# Designing a minibinder for a bacterial DUF1330 domain-containing protein

Target sequence: MTAYIISRVSISDRQAMTGYMADAPESVHAYGGEYLVRTGDITALEGDAAYERVVVVKFPDRDKALAWYHSDEYRALRDVRWRSAEAHIICVPGEEG

Starting binder: NVYEEARKRVYDFIDELKKENEEFELSEFTKRVFADNKSYADDLIEFAKEDENLSEENVKDIFERFFVKLQRQALALVEEDKKEYLKQ

A model of the two together, with the target as the first chain:
């Protein structure tokens, strides 16, 4: 079953975050992920939408998504993101088909 | 400028790699990674432009890191697709 990693990000260190963004796609692709959404063009409809960017990554299944997130490859990148941004990240299942 | 050079480098590499490997069908995953890397390069450029404090040297370093990883992965994906083709 397809899985999606949905990230809502508010950036505090743009230079470090730019470096993270340069490095991250290889790690995502290595686990079969593909970017569906990468945008700062966000229209707030309801609630507190103080996020600067939204990222959606599609993975073949939840096991691949979680393997990516917990991988040694991503762990070093995650440390950079933790220092350079506040993020709320979830993994959700997609619909079949 | 440095951003347009970075974009062109990514696009040219991907387009030439696809052309060089037309004798077999690249996998759907490989095709999506190629498209993904093109659009990601565009996004990274627009993100980097918003930081008025990035020097031209910093930008070149960031995009070199991105390109080296992109190139290595793209070549590996094509090689894997070629191996699958030859098994048939």
């Amino acid at each position: 079953m397809t899985a999606y990693i949905i990230s809502r990000v508010s950036i505090s260190d743009r230079q470090a975050m730019t470096g993270y963004m340069a490095d991250a796609p290889e790690s995502v692709h290595a686990y079969g992920g593909e970017y569906l959404v990468r945008t700062g063009d966000i229209t707030a409809l309801e609630g507190d939408a103080a996020y600067e960017r939204v990222v959606v990554v599609k993975f073949p299944d939840r096991d691949k998504a979680l393997a990516w997130y917990h991988s040694d490859e991503y762990r070093a990148l995650r440390d950079v993101r933790w220092r350079s941004a506040e993020a709320h990240i979830i993994c959700v299942p997609g619909e079949e088909g | 400028n440095v951003y347009e050079e970075a974009r062109k480098r990514v696009y040219d590499f991907i387009d030439e790699l696809k052309k060089e490997n037309e004798e077999f069908e690249l996998s759907e995953f490989t095709k999506r990674v190629f498209a993904d890397n093109k659009s990601y390069a565009d996004d990274l450029i627009e993100f980097a432009k918003e930081d008025e404090n990035l020097s031209e040297e910093n930008v070149k370093d960031i995009f070199e890191r991105f390109f080296v990883k992109l190139q290595r992965q793209a070549l590996a994906l094509v090689e894997e697709d070629k191996k699958e083709y030859l098994k048939q």

All structures and outcomes here come from computational prediction, and none has been tested experimentally.

## Helices 2 and 3 along the target surface

The first variant, R65E with Q73N in binder helix 3, is a predicted loss. R65 forms a salt bridge with target D23 and hydrogen-bonds to the target's G19 backbone, whereas glutamate brings a like charge near D23. The shorter N73 gives up glutamine's hydrogen bonds to target E26 and H29. Either change could be responsible.

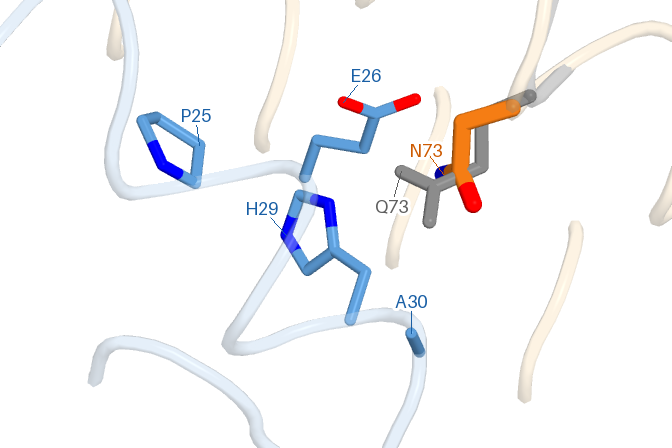
Q73N beside target E26 and H29, with the old side chain gray, the new one orange and target residues blue. The close-ups each come from a single predicted structure, whose polar contacts are dashed; only those that persist from model to model count as bonds in the text.

D36Y and Y40W, in helix 2, bring a large predicted loss. In the parent sequence, D36 hydrogen-bonds to target H29 and the Y35 backbone, while Y40 lies against target M21, P25, Y35 and R38. The variant cannot be placed reliably, so crowding by the larger rings is only a possibility.

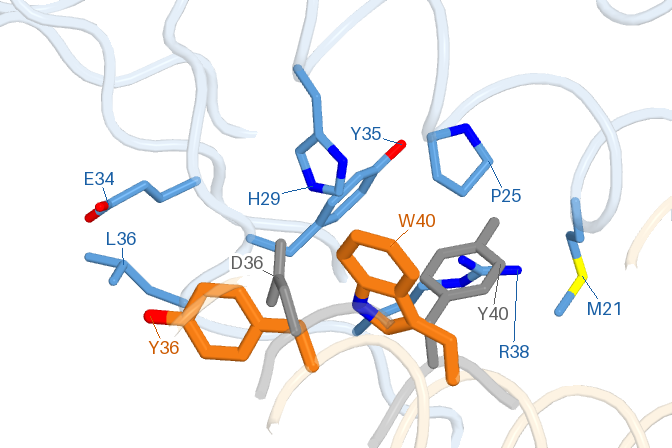
D36Y and Y40W near target M21, P25, H29, Y35 and R38.

With N58L and R65T, the binder is less likely to bind, by the model. Leucine leans on target Q15, which asparagine only grazes, but threonine is too short to keep arginine's bonds to target G19 and D23. The added contact apparently fails to compensate.

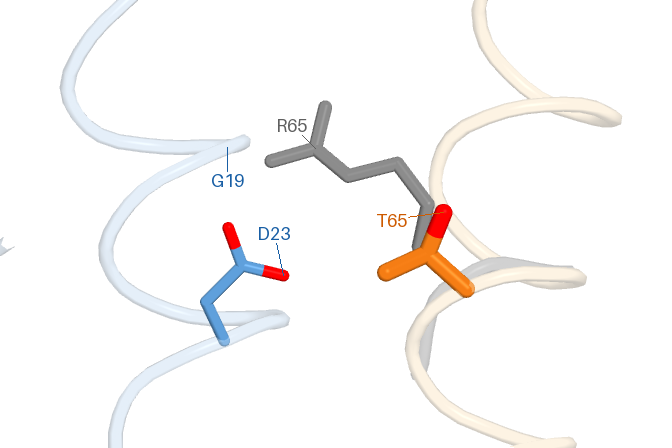
R65T with target G19 and D23.

Pairing F29S with E50A gives a large predicted loss. Serine abandons the phenyl ring's contact with target H29 and G32. Further along helix 2, alanine still touches target R14 but cannot form glutamate's salt bridge to it. Both losses may matter.

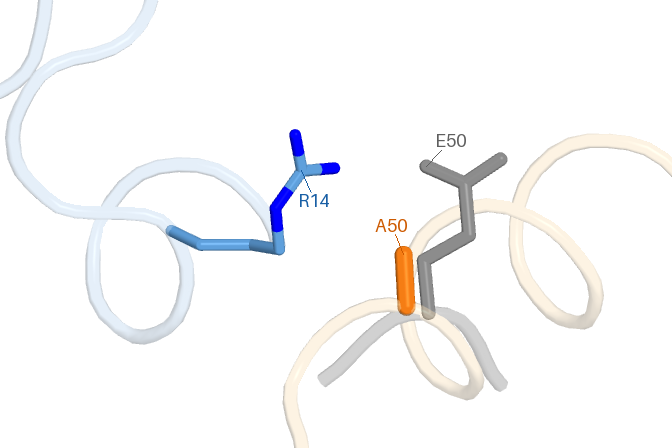
E50A next to target R14.

Y40K with F47L makes binding much less likely, by the model. In the parent sequence, Y40 hydrogen-bonds to the target's M21 backbone, and F47 covers a patch including target I11, M17, T18 and M21. The variant has no dependable placement. A charge at the partly nonpolar site around binder position 40 may be unwelcome, but its effect is not isolated.

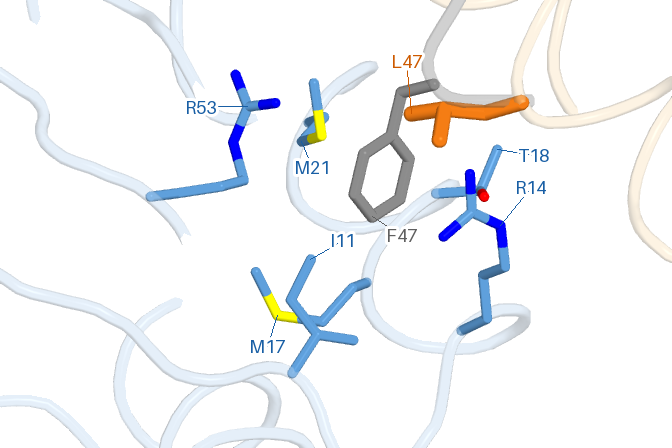
F47L among target I11, R14, M17, T18, M21 and R53.

For D43L and K69Y, the predicted loss is large. Binder D43 pairs with target R53, and binder K69 with target E26. Neutral replacements cannot make these salt bridges, which may contribute, although the model leaves the variant's position uncertain.

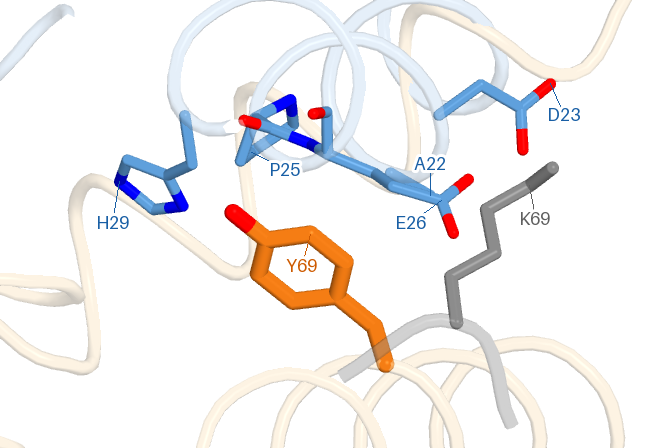
K69Y, laid onto the earlier design's pose, near target D23 and E26.

L44H in helix 2 and D51R in the following loop also produce a large predicted loss. L44 rests on target M21 and A22, while D51 only brushes target R14 and Q15. A polar ring on nonpolar surface, or an arginine near R14, could be unfavorable, but there is no trustworthy pose to check.

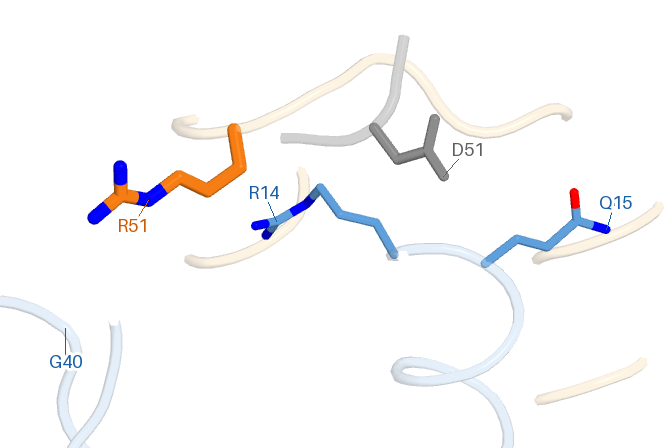
D51R, laid onto the earlier design's pose, near target R14 and Q15.

## Around target E26 and H29

Combining F29H and Q73R leads to a predicted loss. The binder's new histidine hydrogen-bonds to target E34 but lacks phenylalanine's contact with target H29. R73 forms a salt bridge with target E26, while glutamine's hydrogen bonds and binder K69's bridge to E26 disappear. The new polar contacts seem a poor exchange for the old ones.

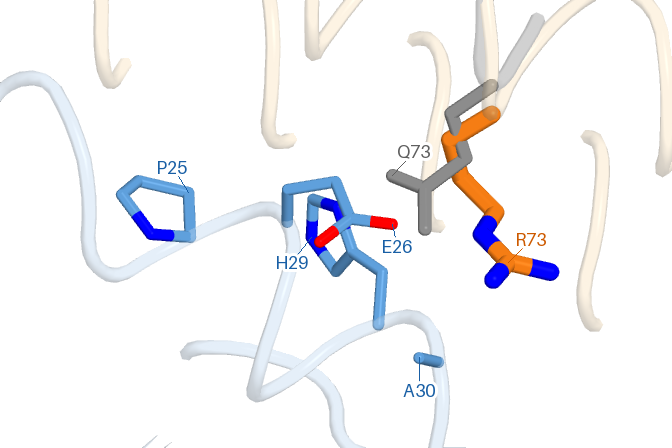
Q73R with target E26, H29 and A30.

R72K and A76M, both in helix 3, yield a predicted gain. The contacts do not readily explain it. R72's salt bridge to target E26 goes, as does binder K69's, and neither K72 nor M76 touches the target consistently. Binder F66 does gain contact with target P25. Both substitutions join the parent sequence, which until now has been the starting binder.

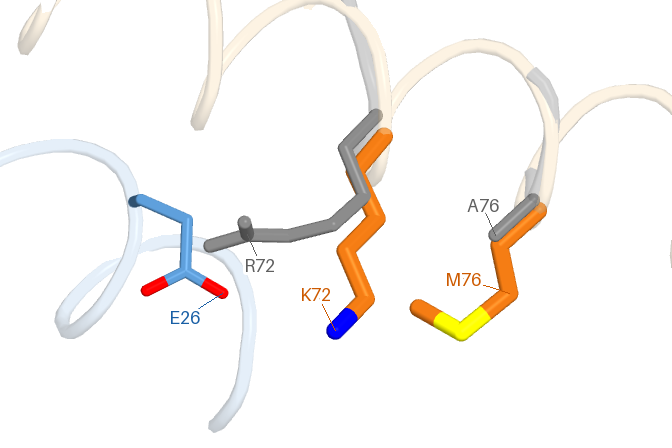
R72K and A76M, shown with target E26.

On this new parent sequence, K69S with Q73M is much less likely to bind, by the model. Serine hydrogen-bonds to target E26 but loses lysine's contact with target D23. Methionine touches target H29 and cannot replace glutamine's hydrogen bond to the E26 backbone. Binder D36 and S39 lose their hydrogen bonds to the target too, suggesting that the disturbance reaches helix 2.

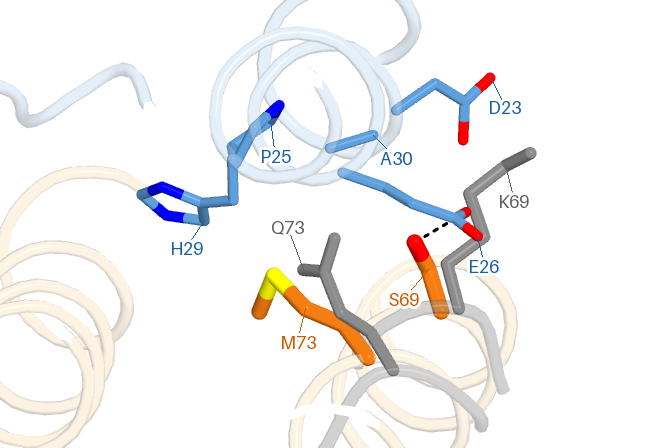
K69S and Q73M near target D23, E26 and H29.

R65Q together with Q73M comes out as a predicted loss. Q65 keeps a hydrogen bond to target D23, without arginine's charge pairing or its bond to the target's G19 backbone. M73 lies against target E26 and H29 but makes no hydrogen bond. Proximity alone may be insufficient at these polar sites.

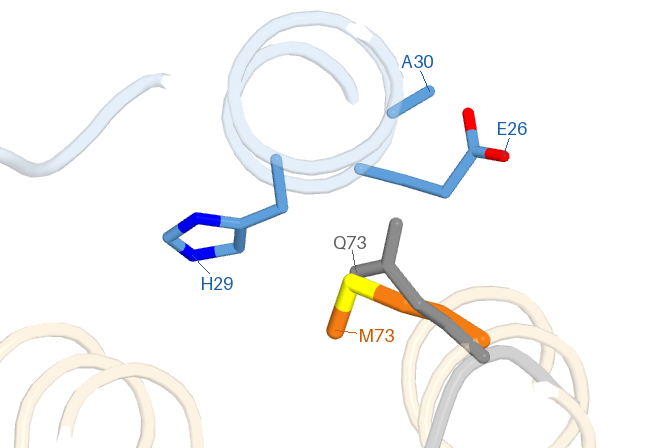
Q73M beside target E26, H29 and A30.

A variant carrying F29Y and R65Q shows a large predicted loss. Tyrosine hydrogen-bonds to the target's G33 backbone but leaves target H29, and Q65 now scarcely reaches target D23. Binder D36 and Q73 also lose their hydrogen bonds to the target backbone, so the new bond may come at the cost of the wider fit.

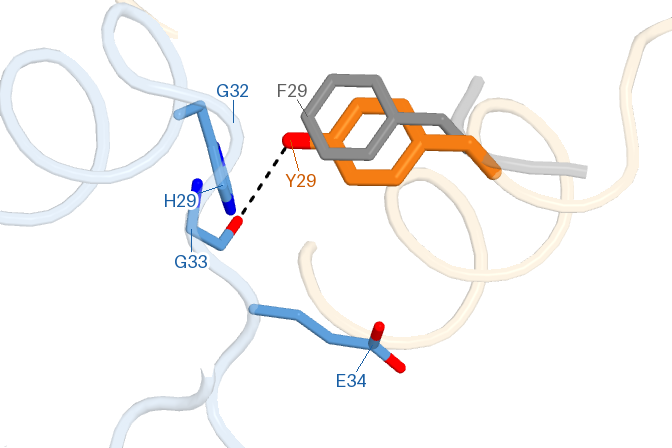
F29Y with target H29, G32, G33 and E34.

When F29Y accompanies K69S, the predicted loss is again large. Tyrosine only skims target G33 and E34, and serine touches target E26 but not D23. Binder D36 gains a salt bridge to target R38 while losing its bonds to target H29 and Y35. Every replacement tried for binder F29 loses contact with target H29, which suggests that this contact matters, though none is tried alone.

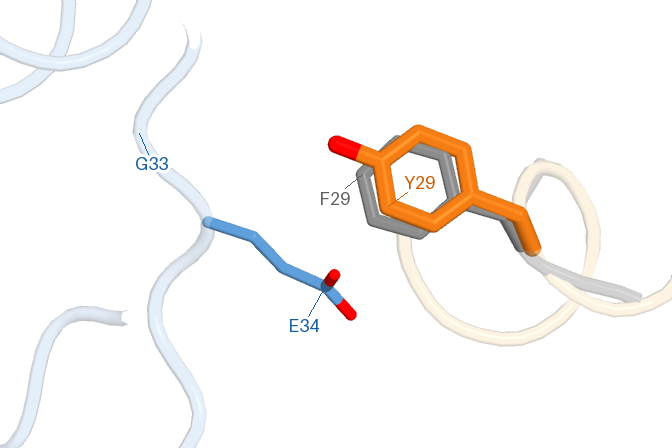
F29Y near target G33 and E34, with the old binder laid onto the new pose.

## The body of helix 3 and the middle of helix 2

F63A and K82I leave the binder far less likely to bind, by the model. Neither position contacts the target steadily, before or after. Binder E50 loses some contact with target R14, but that hardly explains the result. Removing a large hydrophobic side chain at 63 may weaken the binder's own core.

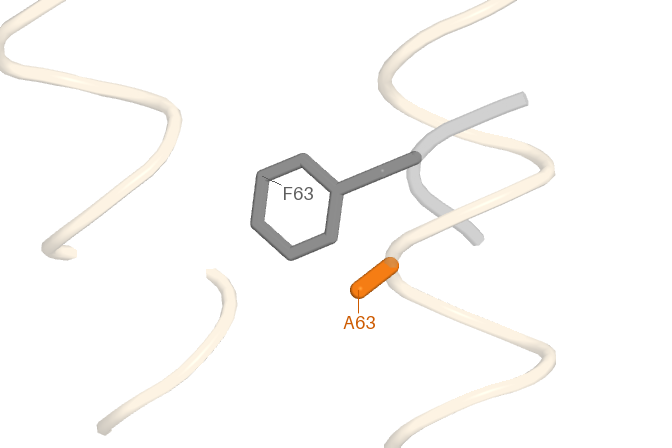
F63A, with the old binder laid onto the new pose and no target residue close enough to draw.

Substituting D61K and Q73M results in a predicted loss. Position 61 has no lasting target contact with either charge. M73 again trades the hydrogen bond to target E26's backbone for contact with target H29, and binder D36 loses its hydrogen bond to that histidine. The recurring loss of Q73's bond is a plausible cause, though D61K may contribute.

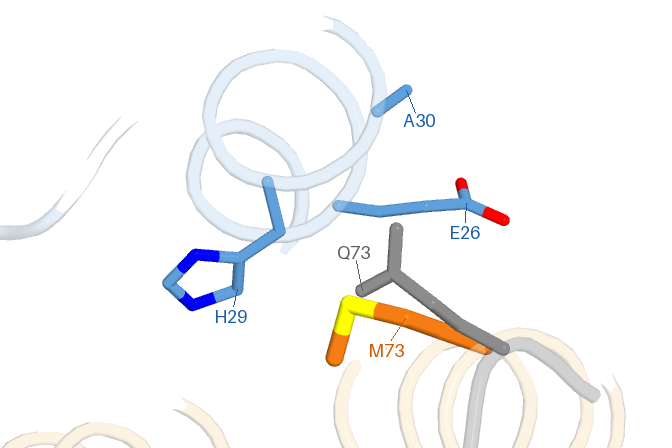
Q73M against target E26, H29 and A30.

With Y40I and F47M, binding becomes more likely, by the model. Isoleucine keeps tyrosine's contacts with target P25, Y35 and R38, but not M21. Methionine retains only M21 from phenylalanine's broad patch, and binder E50 loses its salt bridge to target R14. Meanwhile, binder D36 settles against target H29 and Y35. The smaller side chains may let helix 2 seat better, though the contacts explain the gain only partly and neither substitution can take sole credit. Both are kept.

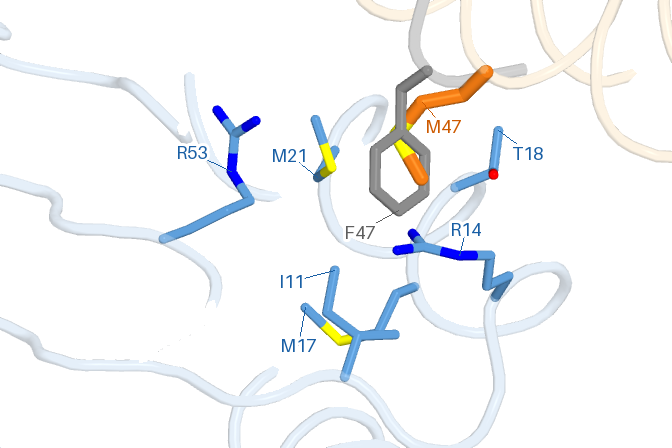
F47M among target I11, R14, M17, T18, M21 and R53.

## What the target wants from a binder

The best design overall carries Y40I, F47M, R72K and A76M. It is more likely to bind than the starting binder, by the model, and its interface is predicted with confidence.

Final sequence: NVYEEARKRVYDFIDELKKENEEFELSEFTKRVFADNKSIADDLIEMAKEDENLSEENVKDIFERFFVKLQKQALMLVEEDKKEYLKQ

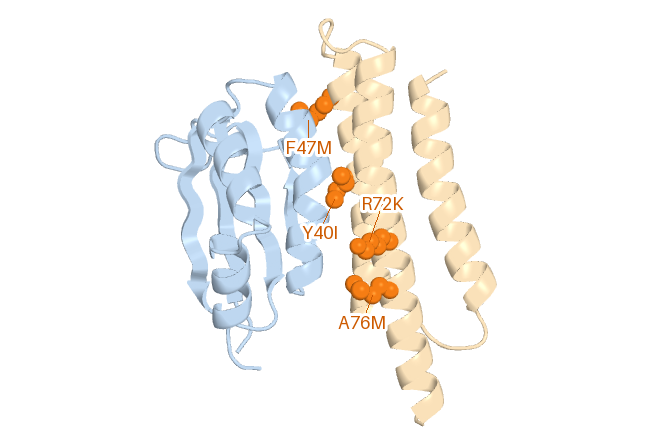
The final complex, with the target pale blue, the binder pale orange and side chains that differ from the start as orange spheres.

The predictions favor nonpolar side chains along binder helix 2: F29 against target H29 and G32, I40 against target P25 and Y35, and L44 and M47 against target M21. Aromatic rings are not required at 40 and 47. On helix 3, binder I62 and F66 cover target T18 and A22.

Around these, the model prefers well-matched polar groups. Binder D36 hydrogen-bonds to target H29 and the Y35 backbone, while binder S39 engages target R38 and binder D43 pairs with target R38 and R53. On helix 3, long basic side chains at 65 and 69 face target D23 and E26, and Q73 bonds to the E26 backbone. Salt bridges from binder positions 50 and 72 appear dispensable.

The predictions argue against shortening or reversing the charge of binder R65, replacing K69 or Q73, giving position 29 a polar group, or enlarging 36 and 40 together. Binder F63 is also worth keeping, despite lying away from the target. Because every variant combines substitutions, each preference for a single position remains an inference.